# Refining a minibinder against an acyl-CoA thioesterase

The target was an acyl-CoA thioesterase from the Terrabacteria group, a member of a family that hydrolyzes acyl-CoA thioesters. The sequence used may represent one domain of the protein.

Target sequence: MDIVPVTTRHLVKNADLNHHGTLFAGRMAEWFVETGLMAAAAFIPVENIVCLNIHNMVFKKPVQLGEIVKFTGKIVLAGRTSLIANICMRVGDTEIVNGFITYVNVGKNGRPIPHNVVIEATREEDIALQEQAKKLHR

Starting binder, 74 residues: RLRIDVKFEPFEEGRLSKEEGERLVREMVREAEAEGFDPEVNISGPSFDPNDIEAVRMLLALALSMERRARARQ

Folding the sequences together gives this model.
């Protein structure tokens, strides 16, 4: 199955700002994780999903009031019990945040259980992301 | 075991030293451990803003929330 992204968008409002007048980093982190979770939830029940790793999340630039932020989340690699998402946050063409989250499909008692998800990367961009994710996969 | 690794590349020098940021993260981890979790949280960067630490706190809180939900299904 080819990789299909989940996209979320948020207008940065007064209520989202820190006391410096830029987007509160906690809000940004919240949106980041939620977008990754939405991507994983397209494949496995949301109630079965736990976060195992947040890898190399890189914060690059502050975001201002009134900007529209766009998150793109996609599952780029499937292990036996895990799914690795790449999440990118942009304002226009400017990348603000990039990172990977490993989610695990769990059953009763919180134990990891297999899923049947197959991920195939066909576009150059997605192949590169999958190769990065393979280095993170354990 | 939950692991969170965050790198900060600030435009401006942050108000918290590297050591001070790391201390705040260790305090977060101790709080989670007292609640019965065993997270590993690593941050890196030349310095940190207090708001950067709040981003890490949110990441940890959300990850632990998923784990709590999974435990409660028992």
């Amino acid at each position: 199955m080819d990789i299909v992204p989940v996209t979320t968008r948020h207008l940065v409002k007064n209520a989202d700002l820190n006391h410096h007048g830029t987007l509160f980093a906690g809000r940004m982190a919240e949106w980041f994780v939620e977008t990754g979770l939405m991507a994983a939830a397209a494949f496995i029940p949301v109630e079965n999903i736990v976060c195992l790793n947040i890898h190399n999340m890189v914060f690059k630039k502050p975001v201002q009031l009134g900007e529209i932020v766009k998150f793109t989340g996609k599952i780029v690699l499937a292990g036996r019990t895990s799914l690795i998402a790449n999440i990118c946050m942009r304002v226009g063409d400017t990348e603000i945040v990039n990172g990977f989250i490993t989610y695990v499909n769990v059953g009763k008692n919180g134990r990891p259980i297999p899923h049947n998800v197959v991920i195939e990367a066909t576009r150059e961009e997605d192949i590169a992301l999958q190769e990065q994710a393979k280095k993170l996969h354990r | 075991r939950l692991r969170i690794d965050v790198k900060f590349e600030p435009f401006e020098e942050g108000r918290l030293s590297k050591e001070e940021g790391e201390r705040l993260v260790r305090e977060m981890v101790r709080e989670a451990e007292a609640e019965g979790f065993d997270p590993e949280v690593n941050i890196s960067g030349p310095s940190f803003d207090p708001n950067d630490i709040e981003a890490v706190r949110m990441l940890l809180a959300l990850a632990l929330s998923m784990e709590r939900r999974a435990r409660a299904r028992q």

The site combined an exposed strand edge, around target L52 to F59, with a neighboring helix bearing A25, A29 and V33 and several flanking loops. The binder's first strand paired with that edge through backbone hydrogen bonds, while its second helix lay alongside. Each round applied substitutions to the baseline, the best design so far. All structures and binding outcomes here were computed, and none was tested by experiment.

## 1. Round with R3->K, K7->Q, L59->R and L62->Y

Within the binder, these substitutions greatly decreased predicted affinity for the target. The variant could not be placed reliably, so its contacts were unknown. Binder R3 and K7 had bonded through their backbones, whereas L59 had nestled against target A29, I54 and M57, and L62 against E30 and V33. Forcing a charged arginine into the nonpolar patch at position 59 was a plausible cause, though it was not isolated.

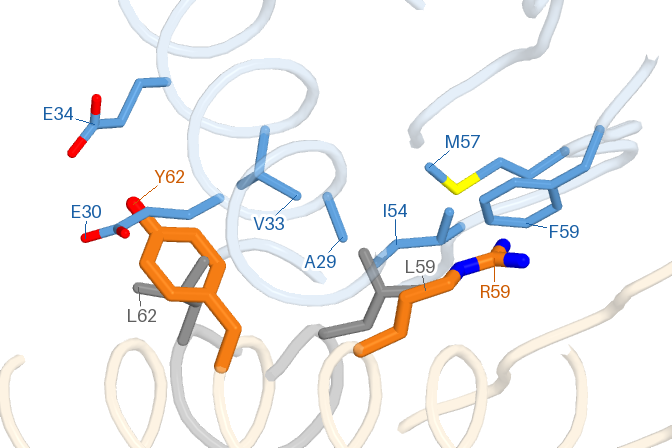
Binder L59->R and L62->Y near target A29, V33, I54 and M57, with old side chains gray, new ones orange and target residues blue. Each close-up shows one of several predicted models, with close polar atoms joined by dashes; the text counts only contacts that most of the models share.

## 2. Round with E9->M and L62->V

The E9->M, L62->V variant was predicted to be a weaker binder than the baseline. Methionine preserved glutamate's contact with target V58 and its backbone bond to F59. Valine still reached target V33 but no longer E30, suggesting that the shorter side chain covered the target helix less fully.

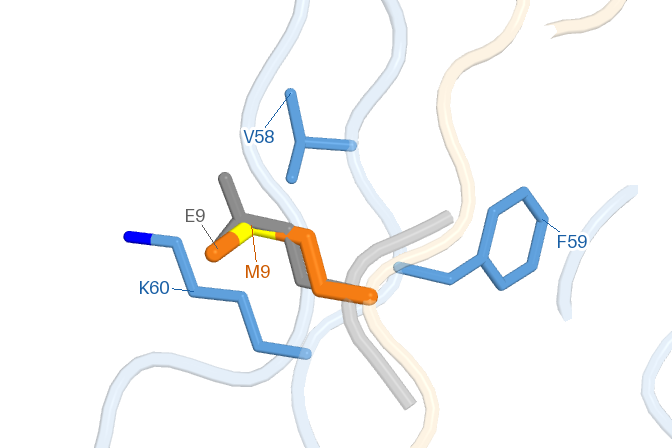
Binder E9->M beside target V58, F59 and K60.

## 3. Round with L62->Y and R73->N

Our calculations indicated that L62->Y with R73->N was roughly neutral toward complex formation, and the baseline was retained. Tyrosine gave up target E30 but lay against V33 and C51, hydrogen bonding to Y103 and the V33 backbone. Asparagine lost arginine's bonds to target N48 and the E47 backbone and merely grazed K108. Gain and loss may have canceled. Tyrosine's tolerance here also strengthened the suspicion of L59->R in round 1.

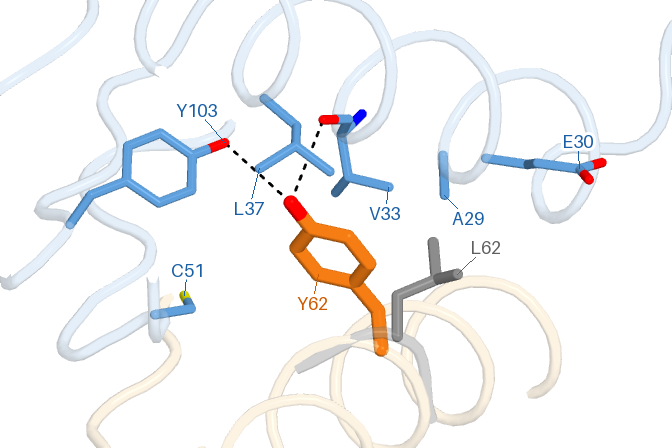
Binder L62->Y among target E30, V33, C51 and Y103.

## 4. Round with L2->I and M66->I

Predicted binding, given L2->I and M66->I, dropped sharply. Binder L2 had rested on target C51 and L52, which isoleucine only brushed. Binder M66 had spanned target V50, C51 and Y103, but its replacement kept only V50. Both positions stayed hydrophobic, so shape was the likely problem: isoleucine branches close to the backbone and lacks methionine's flexible reach.

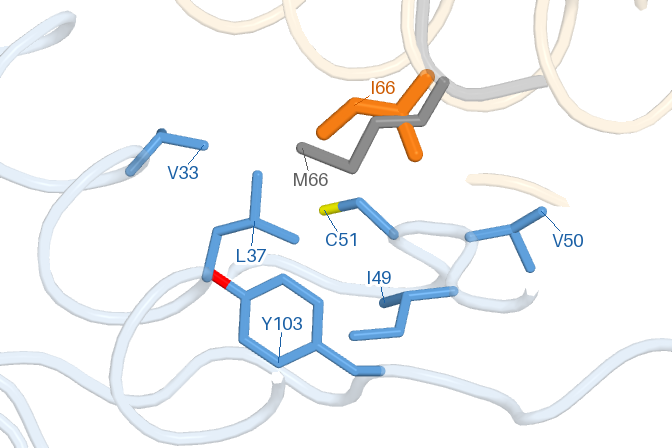
Binder M66->I near target V50, C51 and Y103.

## 5. Round with R3->H and E54->I

The binder received R3->H and E54->I, and the computed outcome was a decline in binding. Histidine maintained the backbone bonds to target L52 and I54, and isoleucine touched target F24 as glutamate had. The contacts did not explain the result, although both substitutions removed a charge.

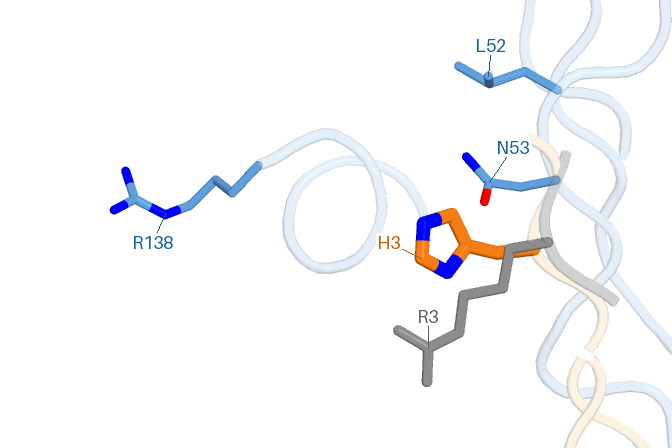
Binder R3->H near target L52, N53 and R138.

## 6. Round with E12->Y and A70->V

Within the binder, E12->Y and A70->V increased predicted affinity, and both entered the baseline. Binder E12 had made no lasting contact, whereas tyrosine leaned against target H20 and hydrogen bonded to T22. Binder A70 had scarcely reached target V50 and V106, but the larger valine settled against both. Binder D49 also gained contact with target H20. Each substitution appeared to occupy unused surface with suitable chemistry, though their shares could not be separated.

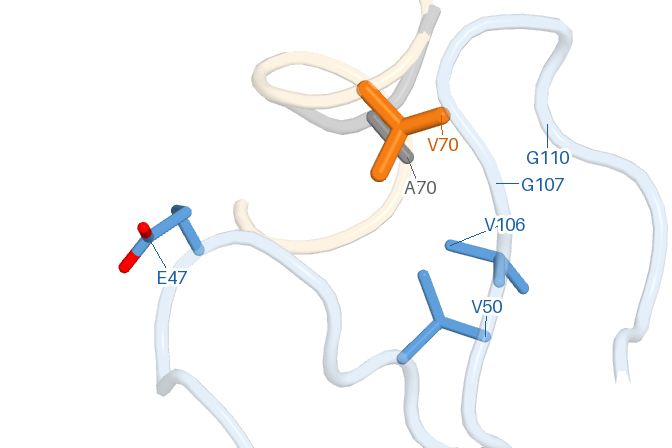
Binder A70->V beside target V50 and V106.

## 7. Round with Y12->T, E54->W, M66->Y and R73->K

This variant was predicted to be a much weaker binder than the baseline. Threonine lost tyrosine's hold on target H20 and T22, and lysine reproduced none of arginine's bonds to E47 and N48, despite sharing its charge. Tyrosine at binder position 66 kept target L37, V50 and C51 but lost Y103, while tryptophan still met F24. Binder D49, R69 and V70 also shed contacts, suggesting that both ends of the interface had loosened.

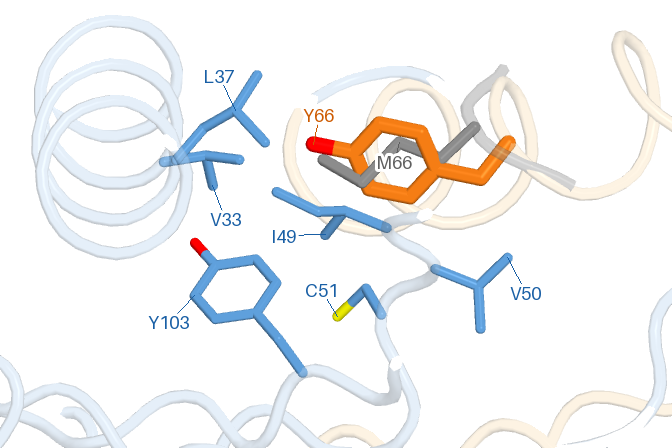
Binder M66->Y among target L37, V50, C51 and Y103.

## 8. Round with F8->L and L59->F

Our calculations indicated that F8->L with L59->F strongly disfavored complex formation. No dependable bound arrangement emerged. In the baseline, binder F8 lay against target F59, and binder L59 fitted among target A29, I54 and M57. Removing one aromatic ring and adding another preserved hydrophobic character but may have spoiled the fit at the center of the interface.

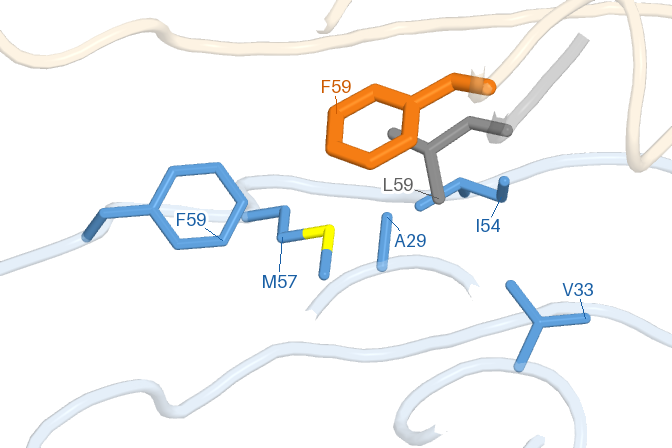
Binder L59->F near target A29, I54 and M57.

## 9. Round with R1->K, I4->A, L59->V and R73->M

Predicted binding, given these substitutions, fell steeply. Binder position 1 remained at the fringe of target L52. Alanine and valine both still touched target I54, but with less bulk, and valine kept M57 while losing A29. Methionine could not replace arginine's hydrogen bonds to target E47 and N48. Binder K7 gained contact with target V58, apparently too little to offset a thinner core and the lost polar bonds.

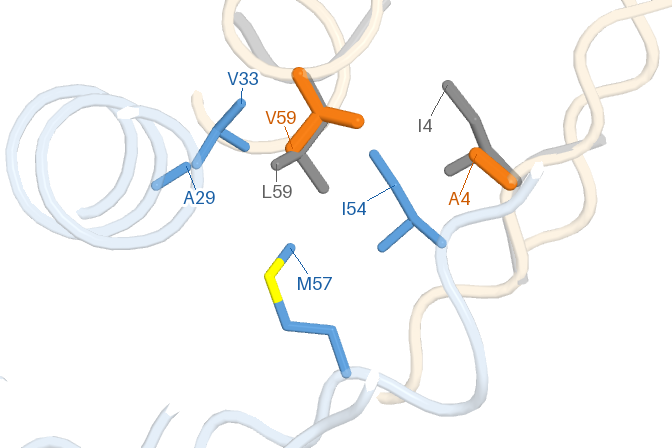
Binder L59->V and I4->A near target A29, I54 and M57.

## 10. Round with R1->Y and E9->K

With R1->Y and E9->K introduced, the modeled outcome was a decline in binding. Tyrosine, like arginine, only skimmed target L52, and lysine retained the V58 contact and F59 backbone bond. A positive charge near target K60 may have been unfavorable, but the unchanged contacts left the cause open.

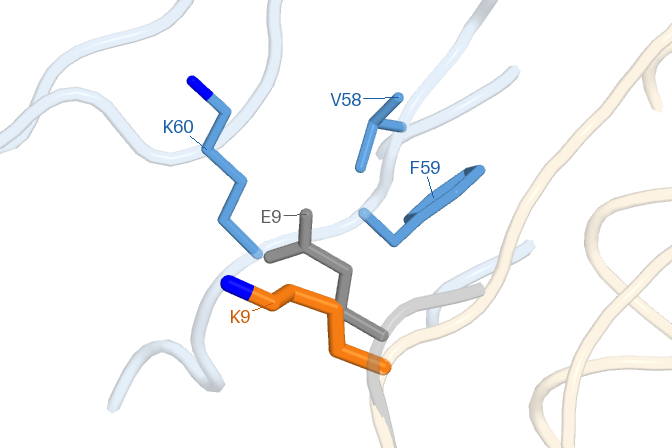
Binder E9->K beside target V58, F59 and K60.

## 11. Round with K7->Y and N51->D

Within the binder, K7->Y and N51->D increased predicted affinity, and both were carried forward. Tyrosine kept the backbone bonds to target M57 and F59 and added contact with V58, which binder E9 relinquished. Aspartate preserved asparagine's contacts, including hydrogen bonds to target N18 and the A25 backbone, and also met F24. A carboxylate is well suited to accepting a bond from a backbone amide near the start of a helix, as at A25, though either substitution could have supplied the gain.

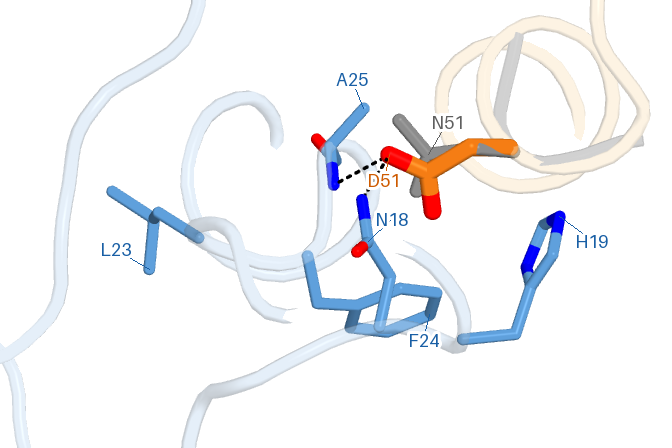
Binder N51->D among target N18, F24 and A25.

## 12. Round with E9->D and D49->N

The E9->D, D49->N variant was expected to bind more weakly than the baseline. The shorter aspartate kept its backbone bond to target F59 but no longer packed against F59 or K60. Asparagine lost the contact and hydrogen bond that binder D49 had made with target H20, and binder Y12 disengaged from H20 and T22. This suggested that D49 and Y12 supported each other at the target's histidine loop.

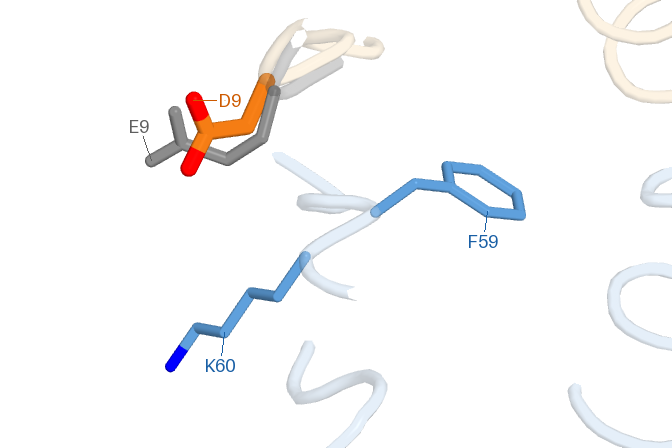
Binder E9->D beside target F59 and K60.

## 13. Round with E9->D and P50->N

Our calculations indicated that E9->D with P50->N disfavored complex formation. Aspartate again retained only its backbone bond to target F59. Asparagine lost proline's glancing contact with target H19, while binder L2 gained L52. The repeated decline suggested that aspartate was too short for position 9, although it was never tried alone.

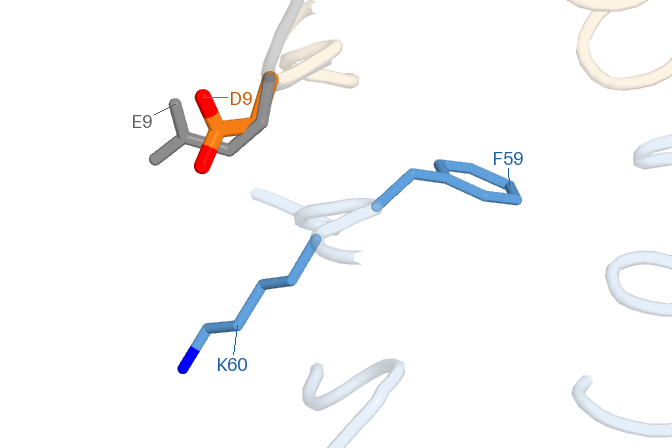
Binder E9->D with target F59 and K60.

## 14. Round with L2->P, E9->R, A55->G and L59->I

Predicted binding, given these substitutions, dropped markedly. The complex could not be modeled with confidence. Previously, binder L2 had touched target C51, E9 had met F59 and K60, A55 had lain against A25 and F59, and L59 had filled the patch beside I54. Proline can disturb strand pairing, glycine destabilizes helices, and isoleucine differs from leucine in shape, so several causes were possible.

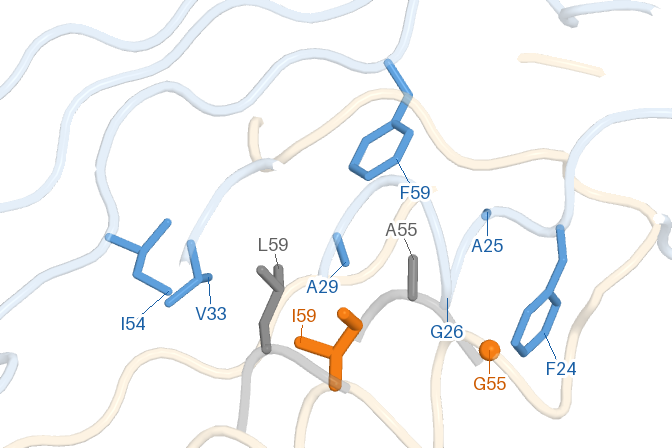
Binder L59->I and A55->G, with the variant laid onto the earlier design's pose, near target A25, A29, I54 and F59.

## 15. Round with Y7->K, E9->L, R15->P and D52->Q

These substitutions produced an improvement in predicted binding and all entered the baseline. The restored lysine kept the backbone bonds and target V58 contact, showing that these did not require tyrosine. Leucine retained the backbone bond to target F59 and lay against V58 and K60, whose hydrocarbon portion can accommodate a nonpolar neighbor.

Binder positions 15 and 52 made no persistent target contact before or after, so any effect was probably indirect. Binder F11 gained target F59 and Y12 bonded to N18, while V6 lost M57. No single substitution could be credited.

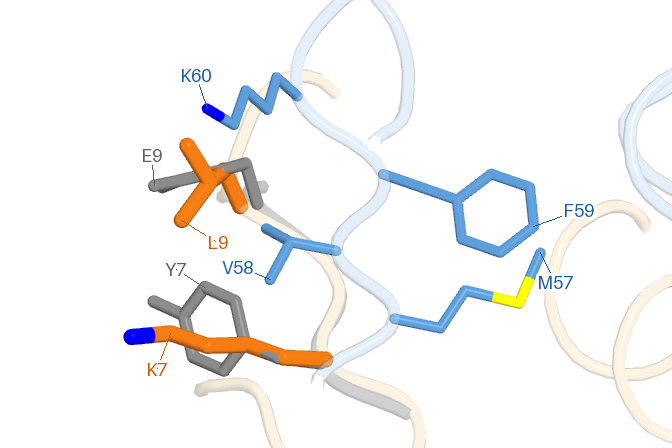
Binder Y7->K and E9->L along target M57, V58, F59 and K60.

## 16. Round with D51->W and E54->V

Within the binder, D51->W and E54->V greatly decreased predicted affinity. Tryptophan touched target N18, H19 and F24 and bonded to H19, but forfeited aspartate's bonds to N18 and the A25 backbone. Valine still met F24. Binder V6 regained target M57, but Y12, D49 and A55 each lost an interaction, as though the bulky ring had disturbed a compact polar junction.

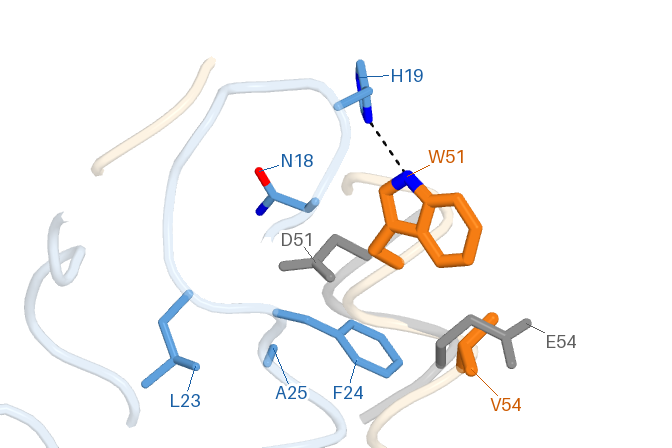
Binder D51->W and E54->V near target N18, H19, F24 and A25.

## 17. Round with I4->W and L62->N

The I4->W, L62->N variant was predicted to be a far weaker binder than the baseline. Tryptophan remained against target I54, while asparagine lost E30 and hardly reached V33. Binder L2, A55 and M58 lost contact with target C51, F59 and A29, respectively. Crowding at position 4, poor nonpolar coverage at position 62, or both could have unsettled the core.

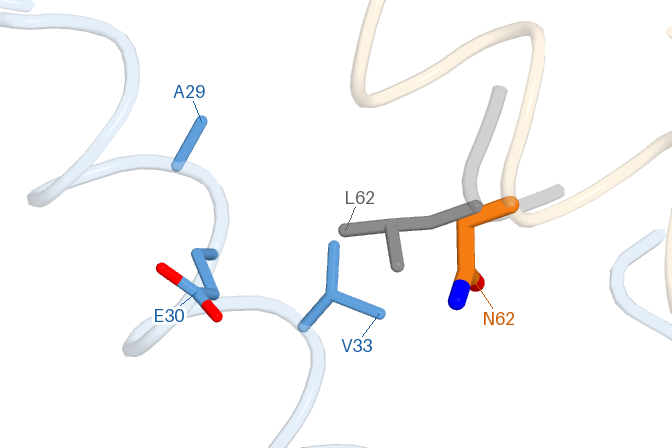
Binder L62->N near target A29, E30 and V33.

## 18. Round with L2->A, D5->E, Y12->W and A55->K

Our calculations indicated that this combination strongly disfavored complex formation. Alanine largely withdrew from target C51, while glutamate kept the strand pairing and added a backbone bond to N56. Tryptophan, lacking tyrosine's hydroxyl, left target N18, H20 and T22 for F59 and P62. Lysine kept target A25 but lost F59, and probably needed more room than alanine. Binder L9 also lost its backbone bond to target F59, suggesting that the pairing had frayed at that end.

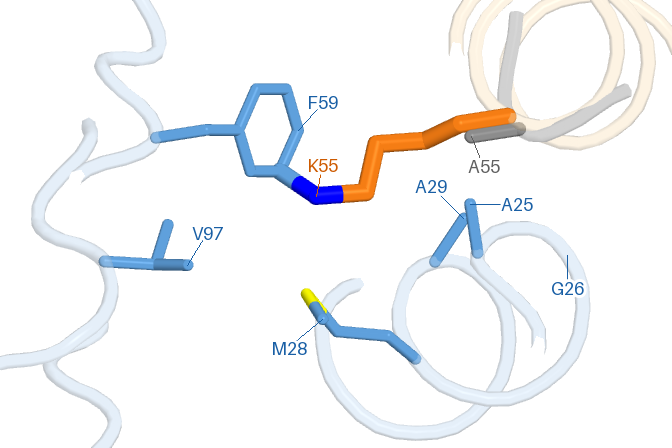
Binder A55->K among target A25, A29 and F59.

## 19. Round with D5->N and Q74->S

Predicted binding, given D5->N and Q74->S, stayed about level, and the baseline was kept. Asparagine retained the backbone bond to target I54 but not M57. Serine still touched target N109 without glutamine's bond to its backbone. Binder L2 gained target L52, and binder E54 lost F24. The lost interactions were evidently modest or compensated.

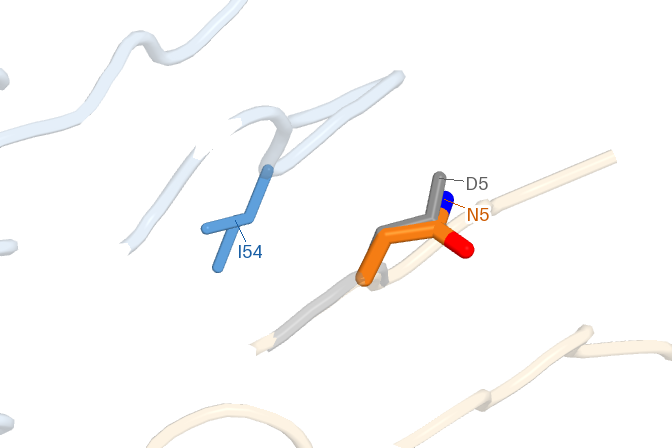
Binder D5->N beside target I54.

## The resulting design

The best design came from round 15. It differed from the start by E9->L, E12->Y, R15->P, N51->D, D52->Q and A70->V, with K7 restored. Its interface was modeled with confidence, and its predicted binding was far better than that of the starting binder.

Final sequence: RLRIDVKFLPFYEGPLSKEEGERLVREMVREAEAEGFDPEVNISGPSFDPDQIEAVRMLLALALSMERRVRARQ

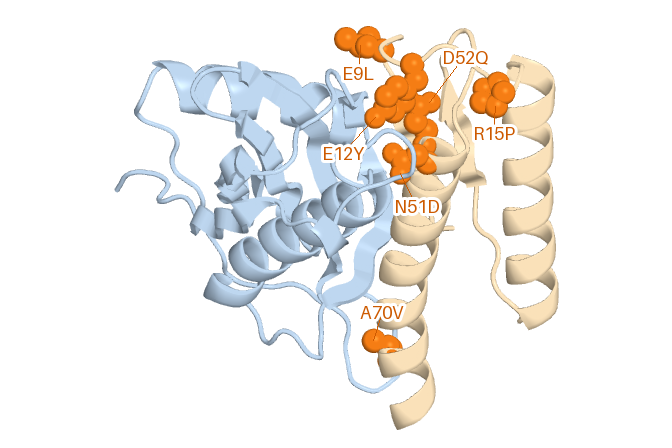
The final complex, with the target pale blue, the binder pale orange and side chains that differ from the start shown as orange spheres.

## What the target wants from a binder

Because substitutions came in groups, the preferences at individual positions remained inferences. The predictions favored a binder strand paired with target L52 to F59, beside a closely fitted nonpolar core. Binder L2, I4, F8, A55, L59, L62 and M66 contributed to that core, with a small side chain suiting position 55, leucine position 59 and flexible methionine position 66. Position 62 accepted leucine or, in one combination, tyrosine.

Around the core, the predictions favored leucine at binder position 9 against target V58 and K60, and valine at 70 against target V50 and V106. Binder Y12, D49 and D51 supplied hydrogen-bonding groups for the target loop from N18 to T22 and the A25 backbone. Binder R73 bonded to target E47, N48 and G107, although its loss was tolerated alongside L62->Y.

The predictions argued against charged or reshaped residues in the core, small side chains at binder position 62, tryptophan at 12 or 51, and aspartate or a positive charge at 9. Every variant with a hydrophobic replacement for binder E54 also fared worse. Added hydrophobicity was favored only where the side chain fitted the available surface and left the neighboring hydrogen bonds intact.